# Mutating a nanobody against an NADPH-dependent FMN reductase

The surface that this nanobody covered on its target, an NADPH-dependent FMN reductase from Parachlamydiales, centred on a strand bordered by loops and helices. It mixed hydrophobic side chains with charged ones and offered backbone groups for hydrogen bonding. All structures and binding effects described here were computed, not measured.

Target sequence (possibly one domain of the protein): MNSKPLIILGSSRKDGHTAKAIDTITGTSPLPFVDLSSLNMTYFDYDFENRADDFIPLMEKVVEHNPLILATPVYWYTMSAVMKTFLDRWSDLLTFRKDLGKKLKGKDLYLITSFGTSMPKGFEEPFIQTADYMGMHFRGCFYFYSGKDPDLMKENERRVKEFKALLKKNGVLSS

Starting nanobody: EVQLVESGGGLVQAGGSLRLSCVASGITNINAAMAWYRQPPGNERDWVATIYGGRITYADSVKGRFTVSRDNAKNTLYLQMNSLEPEDTATYYCWDNLGLIWGQGTLVTVSS

Predicted starting complex, target first:
């Protein structure tokens, strides 16, 4: 299988719950990744005065990967601020770097998240619609419970197994 | 493209010290992070430390014992490891965040 997955991590904590969620999927065989919180990447700018920051150099590499796996904690029922900034900057790919935006067409998008209390309602919808608009295929989300309820912690085992099976079925992980 | 080669690993007694090197071929953006990770045998790859724009952050398990430094003239990132414990046994990897590339790793074994 010739997949070239990339994890795009939108968390301010390098060893936090979202990193742990990733570890449960990748185990001893880590995937390439980027830490969005350790980039010079600013908010979307309608005048494109930030076009020389790290976003475009990053995207020049990102478009060489498939699938893309977005990893973010649940903060206030949605993605982290840094993940939202990253997605907002995809507007650059529809304007002055349409060549990069076109390279996203046909790619698979997966989501990994961590939550500490209850499953967020509607969490996937912004990612689904973003994927649809860019011509990508949203394939699913892994929800990792990071709280203290032992019954919910046990549900992680089922979710890990199901998400690994999905990734293996699609050639993202080897058997 | 960036390539990373780690070196300096080996066998050391508990309480001892080692210095690891990560030589980068190519010039990375000064704002892009580089990091050290480690993978104990049979376990996940754990974050150790990150250098980003001159700021260095450490995992709690290594604070006060490990120090990151960089020699820009040699394109080399260092990890000075002091007061080593058997729990520090792992393959240590260098990571370039904007280059999206791991080094091949260097093995550190700490005997009790």
């Amino acid at each position: 299988m010739n997949s070239k997955p990339l994890i795009i991590l939108g968390s301010s904590r390098k060893d936090g719950h979202t990193a742990k969620a990733i570890d449960t999927i990748t185990g001893t065989s880590p995937l390439p990744f980027v830490d969005l919180s350790s980039l010079n990447m600013t908010y979307f700018d309608y005048d494109f005065e930030n076009r020389a920051d790290d976003f475009i150099p990053l995207m020049e590499k990102v478009v060489e990967h498939n699938p893309l796996i977005l990893a973010t904690p649940v903060y206030w029922y949605t993605m982290s601020a840094v993940m939202k900034t990253f997605l907002d900057r995809w507007s650059d790919l529809l304007t002055f770097r349409k060549d990069l935006g076109k390279k996203l067409k046909g790619k698979d998008l997966y989501l990994i998240t961590s939550f500490g209390t209850s499953m967020p309602k509607g969490f996937e919808e912004p990612f689904i619609q973003t994927a649809d608009y860019m011509g990508m295929h949203f394939r699913g989300c892994f929800y990792f419970y990071s709280g203290k309820d032992p019954d919910l912690m046990k549900e992680n085992e089922r979710r890990v197994k199901e998400f690994k099976a999905l990734l293996k079925k699609n050639g993202v992980l080897s058997s | 493209e960036v390539q990373l080669v780690e070196s300096g690993g080996g066998l050391v007694q508990a309480g001892g010290s080692l210095r690891l090197s990560c030589v980068a071929s190519g010039i990375t953006n000064i704002n892009a992070a580089m990091a050290w990770y480690r993978q104990p045998p049979g376990n996940e790859r754990d974050w150790v430390a990150t250098i980003y724009g001159g700021r260095i952050t450490y995992a709690d398990s290594v604070k006060g014992r490990f120090t990151v430094s960089r020699d820009n003239a040699k394109n080399t990132l260092y990890l000075q490891m002091n007061s080593l414990e058997p729990e520090d046994t792992a393959t240590y990897y260098c990571w370039d965040n904007l280059g999206l590339i791991w080094g091949q790793g260097t093995l550190v074994t700490v005997s009790s």

Residues are numbered sequentially along each chain, not by an antibody scheme. The nanobody's CDR3 lay against target residues F33 to D35 and the nearby L58 and K61, while CDR2 reached K14 and the loop from S38 to N40. Framework residues also took part, with Y37 and W102 against the target's F33 and W47 against its K14 and D15. Each candidate was made from, and compared with, the baseline, meaning the best design so far.

## 1. N29D + L98V

With N29D + L98V, predicted affinity was far lower, and no reliable binding pose emerged. In the baseline, N29 of CDR1 grazed the target's D54, and L98 of CDR3 packed against its P57 and L58. Aspartate may have been repelled by D54, and the shorter valine may have fallen short of the hydrophobic surface. The starting design remained the baseline.

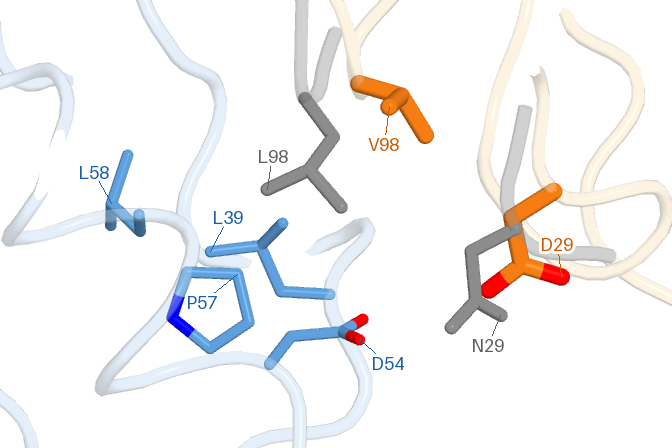
L98V and N29D laid onto the baseline pose near D54, P57 and L58, with old side chains gray, new ones orange and target residues blue. These views use one predicted model apiece and draw its polar contacts as dashes; only those that persist from model to model count as bonds in the text.

## 2. A33R + L100I

The pair A33R + L100I was predicted to be severely damaging. A33 in CDR1 had only brushed the target's S38, whereas L100 in CDR3 had rested on its L6, V34 and K61. Arginine demands much more room than alanine, while isoleucine changes only the branching of leucine. Crowding at position 33 was plausible, but the candidate could not be placed with confidence, and this pair alone could not separate the causes.

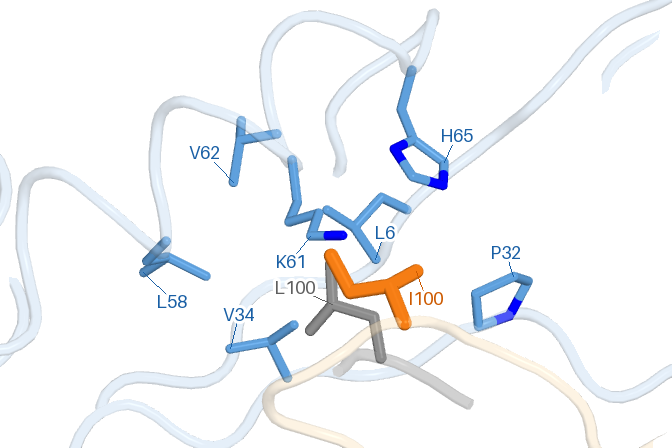
L100I with target residues L6, V34, K61 and H65.

## 3. T50R + W95N

Predicted binding was much weaker for T50R + W95N, leaving no dependable model of the complex. T50 of CDR2 had lain against the target's K14, so arginine would bring positive charge toward a lysine. In CDR3, W95 had packed on the target's F33, and a small, polar asparagine could hardly replace its broad aromatic face. Either change might have caused the loss.

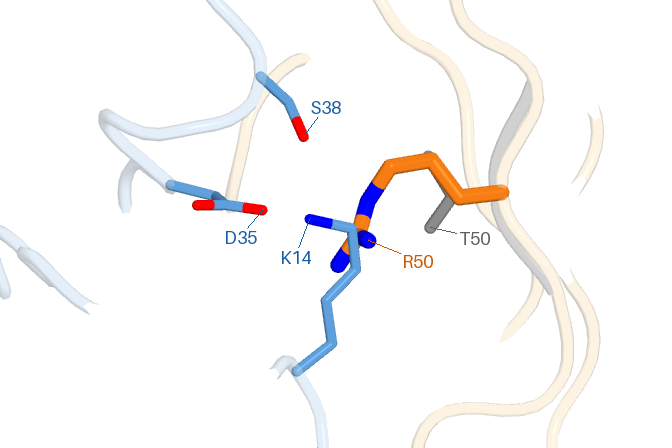
T50R laid onto the baseline pose beside target residues K14, D35 and S38.

## 4. A32Q

A32Q alone was predicted to diminish binding sharply, and the pose became uncertain. A32 of CDR1 had no persistent contact with the target, so lost contacts did not explain the result. The longer glutamine may have crowded its neighbours or altered the loop's shape.

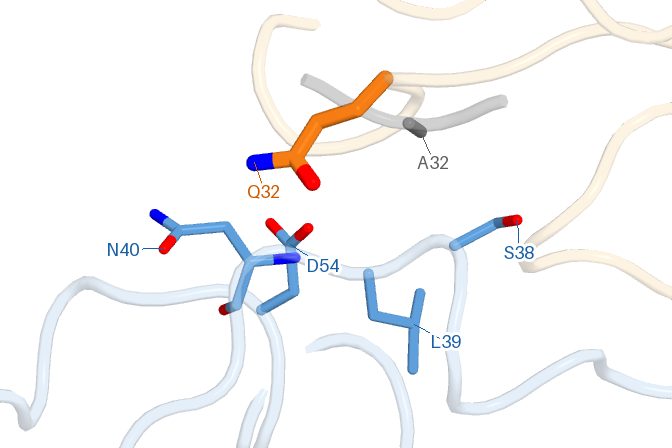
A32Q laid onto the baseline pose near target residues S38, L39, N40 and D54.

## 5. T28I + A33P

Together, T28I + A33P were predicted to be strongly deleterious. Both lay in CDR1, where T28 made no regular target contact and A33 only skimmed the target's S38. Isoleucine removes a hydroxyl group, and proline restricts the backbone. With no trustworthy pose for the candidate and so little contact to lose, the cause remained unclear.

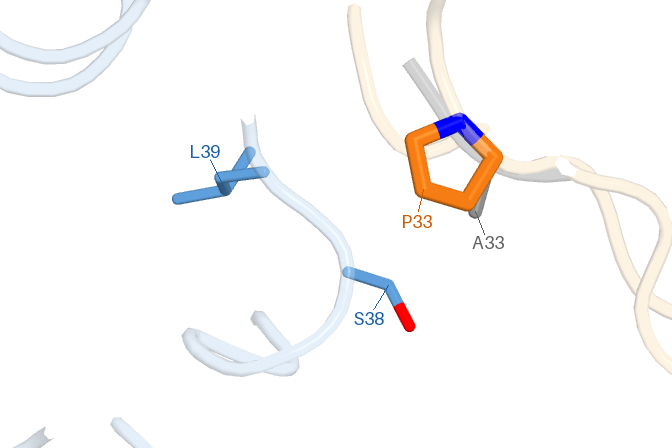
A33P laid onto the baseline pose next to target residues S38 and L39.

## 6. A59N + N97W

Predicted affinity fell steeply with A59N + N97W, and the nanobody had no well-defined placement. A59 of CDR2 had made no lasting contact, but N97 of CDR3 had packed on the target's D35 and hydrogen-bonded to the backbone of D35 and S38. A bulky tryptophan would struggle to reproduce the bonding of a compact amide. That made N97W the likelier cause, although it was not tested alone.

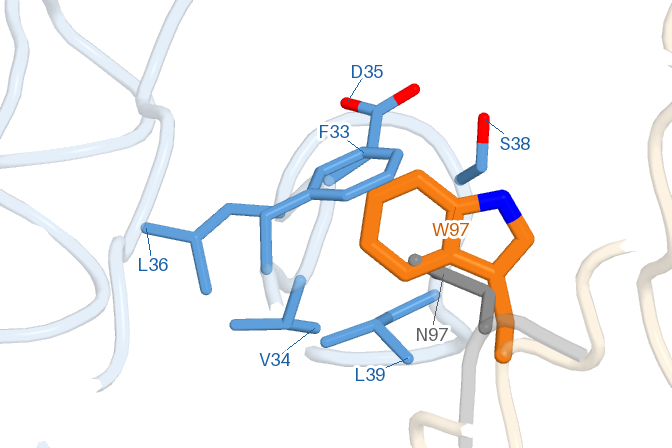
N97W laid onto the baseline pose beside target residues F33, V34, D35 and S38.

## 7. N97Y + L98N

The combination N97Y + L98N was predicted to be highly damaging. Tyrosine put a large ring where the binder's N97 had bonded to the target backbone, and asparagine put a polar group where L98 had covered the target's P57 and L58. Both neighbouring CDR3 positions probably lost their chemical match, though no credible pose was available to show it.

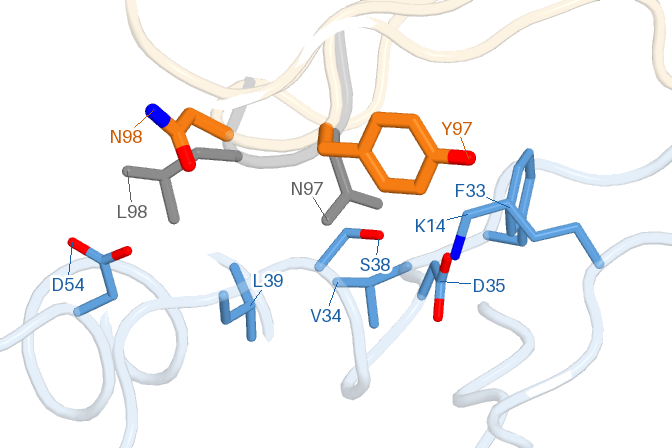
N97Y and L98N laid onto the baseline pose near target residues D35, S38, L39 and D54.

## 8. Y52P + L98Y

For Y52P + L98Y, predicted binding was far weaker, with no convincing docked arrangement. Y52 of CDR2 had packed on the target's S38 and L39 and hydrogen-bonded to the backbone of L39 and N40. Proline offers neither that reach nor a hydrogen-bond donor. Tyrosine at binder position 98 may also have been too large for the site that leucine had occupied.

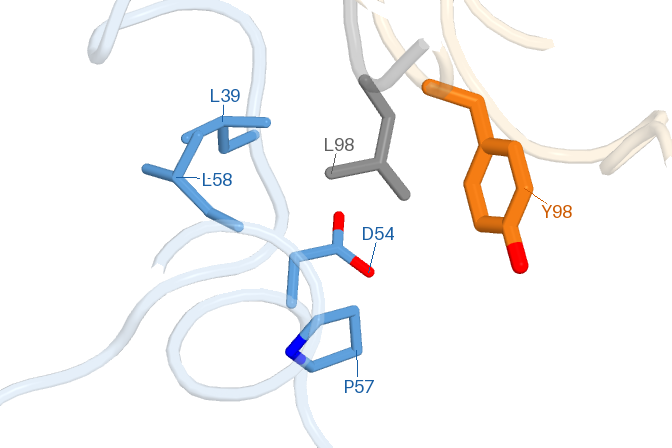
L98Y laid onto the baseline pose by target residues L39, D54, P57 and L58.

## 9. W95L + L98K

Introducing W95L + L98K was predicted to diminish binding greatly. Leucine kept binder position 95 hydrophobic but offered less surface to the target's F33. Lysine brought a charge to the nonpolar contact with the target's P57 and L58. Both could have loosened CDR3, but the modelled complex was too uncertain to tell.

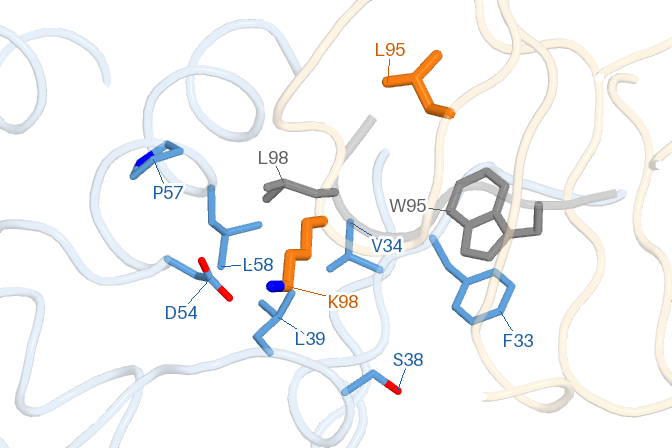
L98K and W95L with target residues F33, V34, P57 and L58.

## 10. Y52W + W95T

Y52W + W95T gave a much lower predicted affinity and no secure pose. Tryptophan kept binder position 52 aromatic, but its larger ring system and differently placed donor may not have suited the target's S38 to N40 loop. Threonine at position 95 meanwhile removed the ring that had met the target's F33.

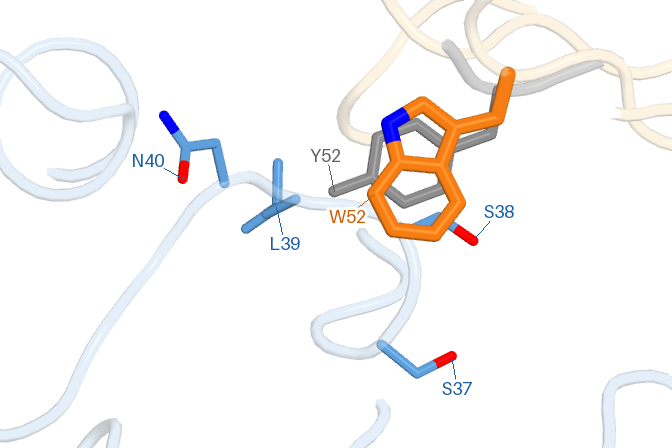
Y52W laid onto the baseline pose alongside target residues S38, L39 and N40.

## 11. G99S

The single mutation G99S was predicted to be very deleterious, and confidence in the pose was lost. G99 had only a glancing contact with the target's K61, too little to explain this. Glycine can adopt backbone angles unfavorable to other residues, so it may have allowed a CDR3 turn that positioned the flanking L98 and L100.

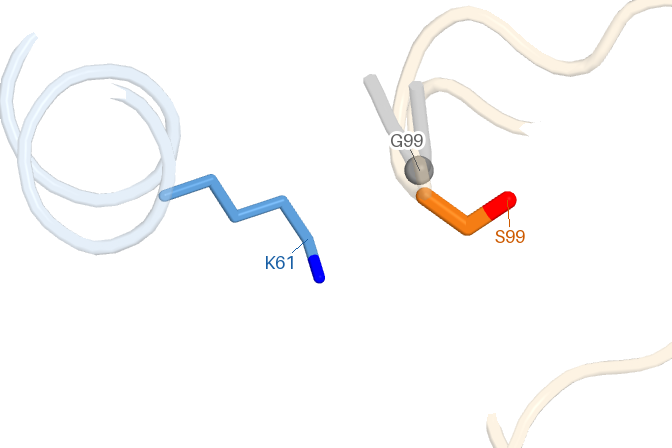
G99S laid onto the baseline pose near target residue K61.

## 12. L98A + L100K

Predicted binding weakened drastically with L98A + L100K, which yielded no reliable complex. Alanine removed most of the side chain that had met the target's P57 and L58. Lysine placed a positive charge at a site formed by the target's hydrophobic L6 and V34 and its positive K61. Lost packing and repulsion may both have contributed.

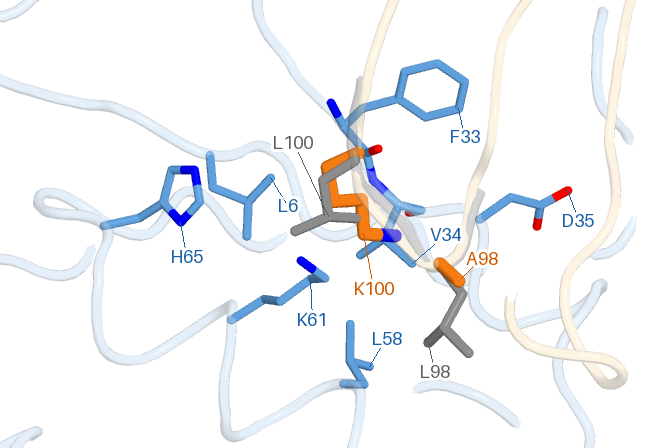
L100K and L98A laid onto the baseline pose near target residues L6, V34, L58 and K61.

## 13. T50V

T50V was predicted to be markedly damaging, leaving the binding mode unresolved. Valine has nearly the shape of threonine but carries a methyl in place of the hydroxyl. T50 had shown only packing with the target's K14, so the contacts did not account for the loss. The hydroxyl may have suited the charged surroundings or supported the nanobody's own structure.

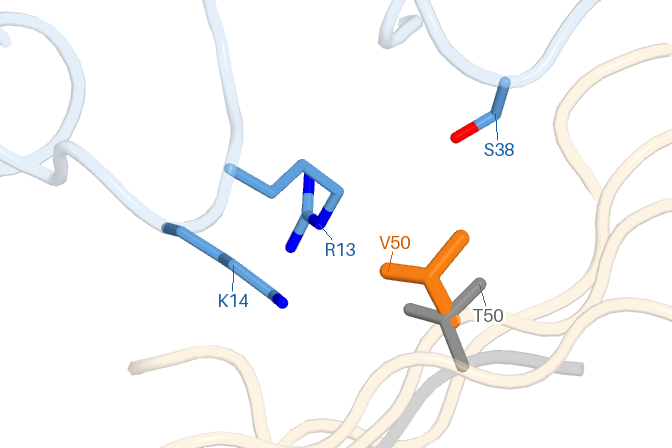
T50V with target residues R13, K14 and S38.

## 14. T50L

With T50L, predicted affinity was also far lower, and the pose was again doubtful. Leucine added bulk beside the target's K14 and, like valine and arginine, lacked a hydroxyl. Together these candidates suggested that binder position 50 suited a small polar residue. The baseline was still the starting design.

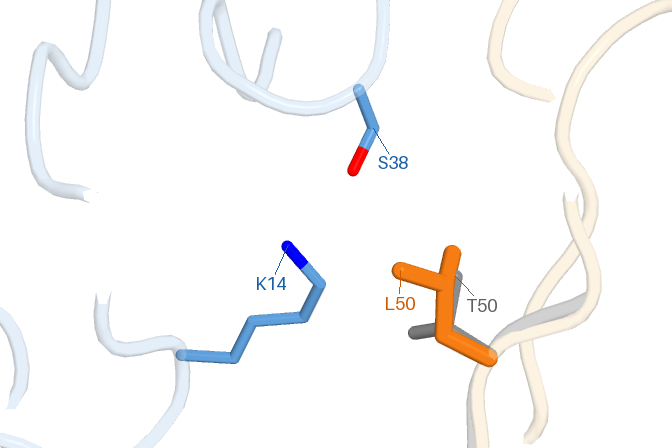
T50L laid onto the baseline pose beside target residues K14 and S38.

## 15. A32S + Y52H

The pair A32S + Y52H was predicted to boost binding. The binder's H52 kept tyrosine's packing on the target's S38 and L39, and hydrogen-bonded to N40 in place of the earlier backbone bonds to L39 and N40. A compact, polar ring may have fitted this loop better. The binder's S32, like alanine, made no consistent target contact, but an indirect contribution could not be excluded. Both mutations were carried into the new baseline.

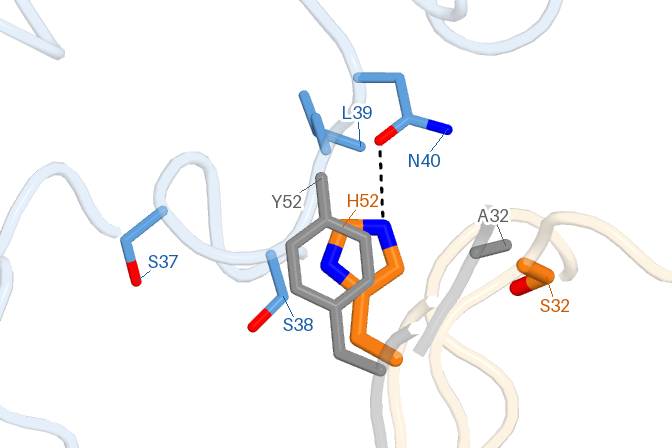
Y52H and A32S with target residues S38, L39 and N40.

## 16. A33P + H52K

Against the new baseline, A33P + H52K was predicted to be strongly deleterious. The binder's P33 touched the target's L39 as well as S38, which alanine had already contacted. K52 still packed on S38 and L39, but traded histidine's bond to N40 for bonds to the backbone of S38 and L39. In CDR3, N97 gained contact with the target's V34 and lost its hydrogen bond to the S38 backbone.

The added contacts thus brought no net benefit. The lost bonds, or the cost of ordering a flexible lysine, may have outweighed them. Neither mutation was kept.

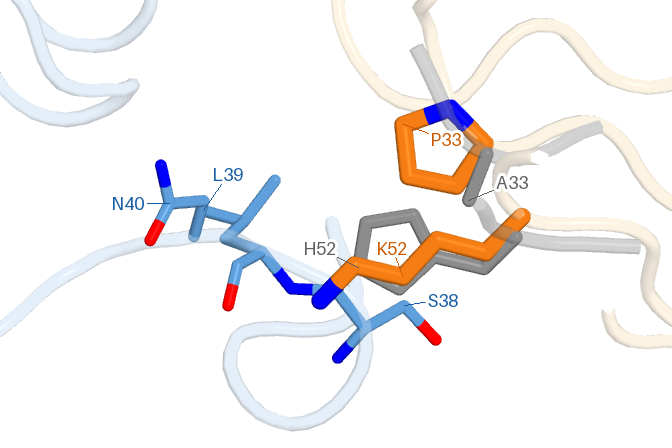
H52K and A33P with target residues S38, L39 and N40.

## 17. L100I

Predicted binding was stronger with L100I. Isoleucine retained leucine's contacts with the target's L6, V34 and K61 and also reached P32 and H65, although the binder's L98 lost a contact with the target's L39. Branching closer to the backbone probably let the side chain fill this site more closely. The gain also pointed to A33R as the likely problem in candidate 2, though the baselines differed. L100I was retained.

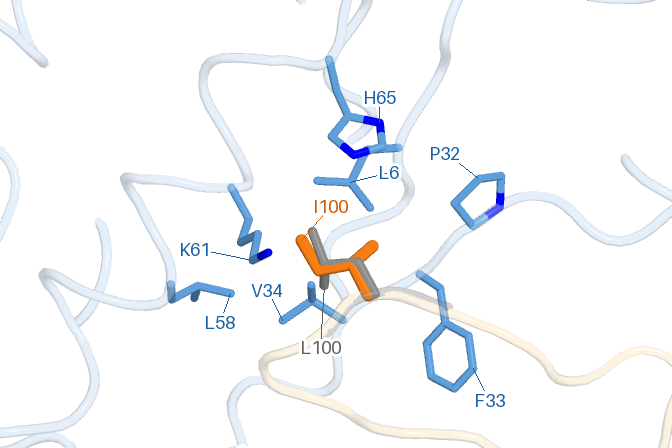
L100I with target residues L6, P32, V34, K61 and H65.

## What the predictions favor

The best design carried A32S + Y52H + L100I. Its predicted affinity was far higher than that of the starting nanobody, and its interface was modelled with confidence.

Final nanobody: EVQLVESGGGLVQAGGSLRLSCVASGITNINSAMAWYRQPPGNERDWVATIHGGRITYADSVKGRFTVSRDNAKNTLYLQMNSLEPEDTATYYCWDNLGIIWGQGTLVTVSS

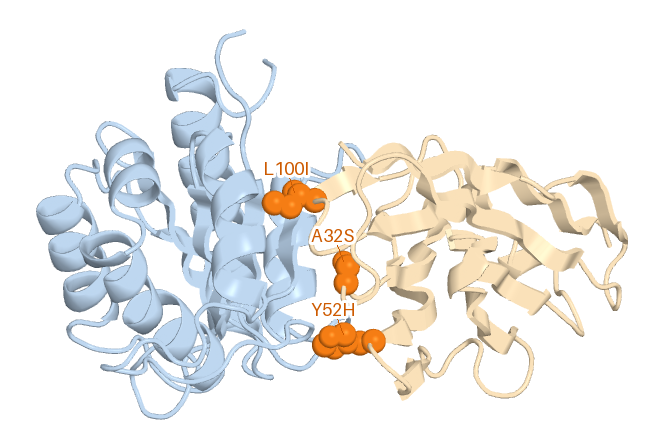
The final complex, with the target pale blue, the binder pale orange and side chains that differ from the start as orange spheres.

The predictions favored a CDR3 that combined packing with backbone hydrogen bonds. A large aromatic W95 covered the target's F33 to D35 and bonded to the F33 backbone, while the small amide of N97 bonded to the backbone of D35 and S38. Aliphatic L98 met the target's D54 and L58, and I100 filled the site around its L6 and V34, with glycine between them.

In CDR2, the favored residues were a small, hydroxyl-bearing T50 beside the target's K14 and a compact, polar ring at position 52 against its S38 to N40 loop. CDR1 did best with small residues at 32 and 33. Framework Q39 and W102 bonded to the target backbone at T28 and L31, and E44, R45 and W47 added packing. The binder's D46 remained close to the target's like-charged D23, and was never varied.

The clearest changes to avoid, each predicted to be damaging alone, were glutamine at 32, valine or leucine at 50 and serine at 99. Evidence from paired mutations also argued, less firmly, against shrinking W95, enlarging N97, replacing L98 or placing positive charge near the target's K14 and K61.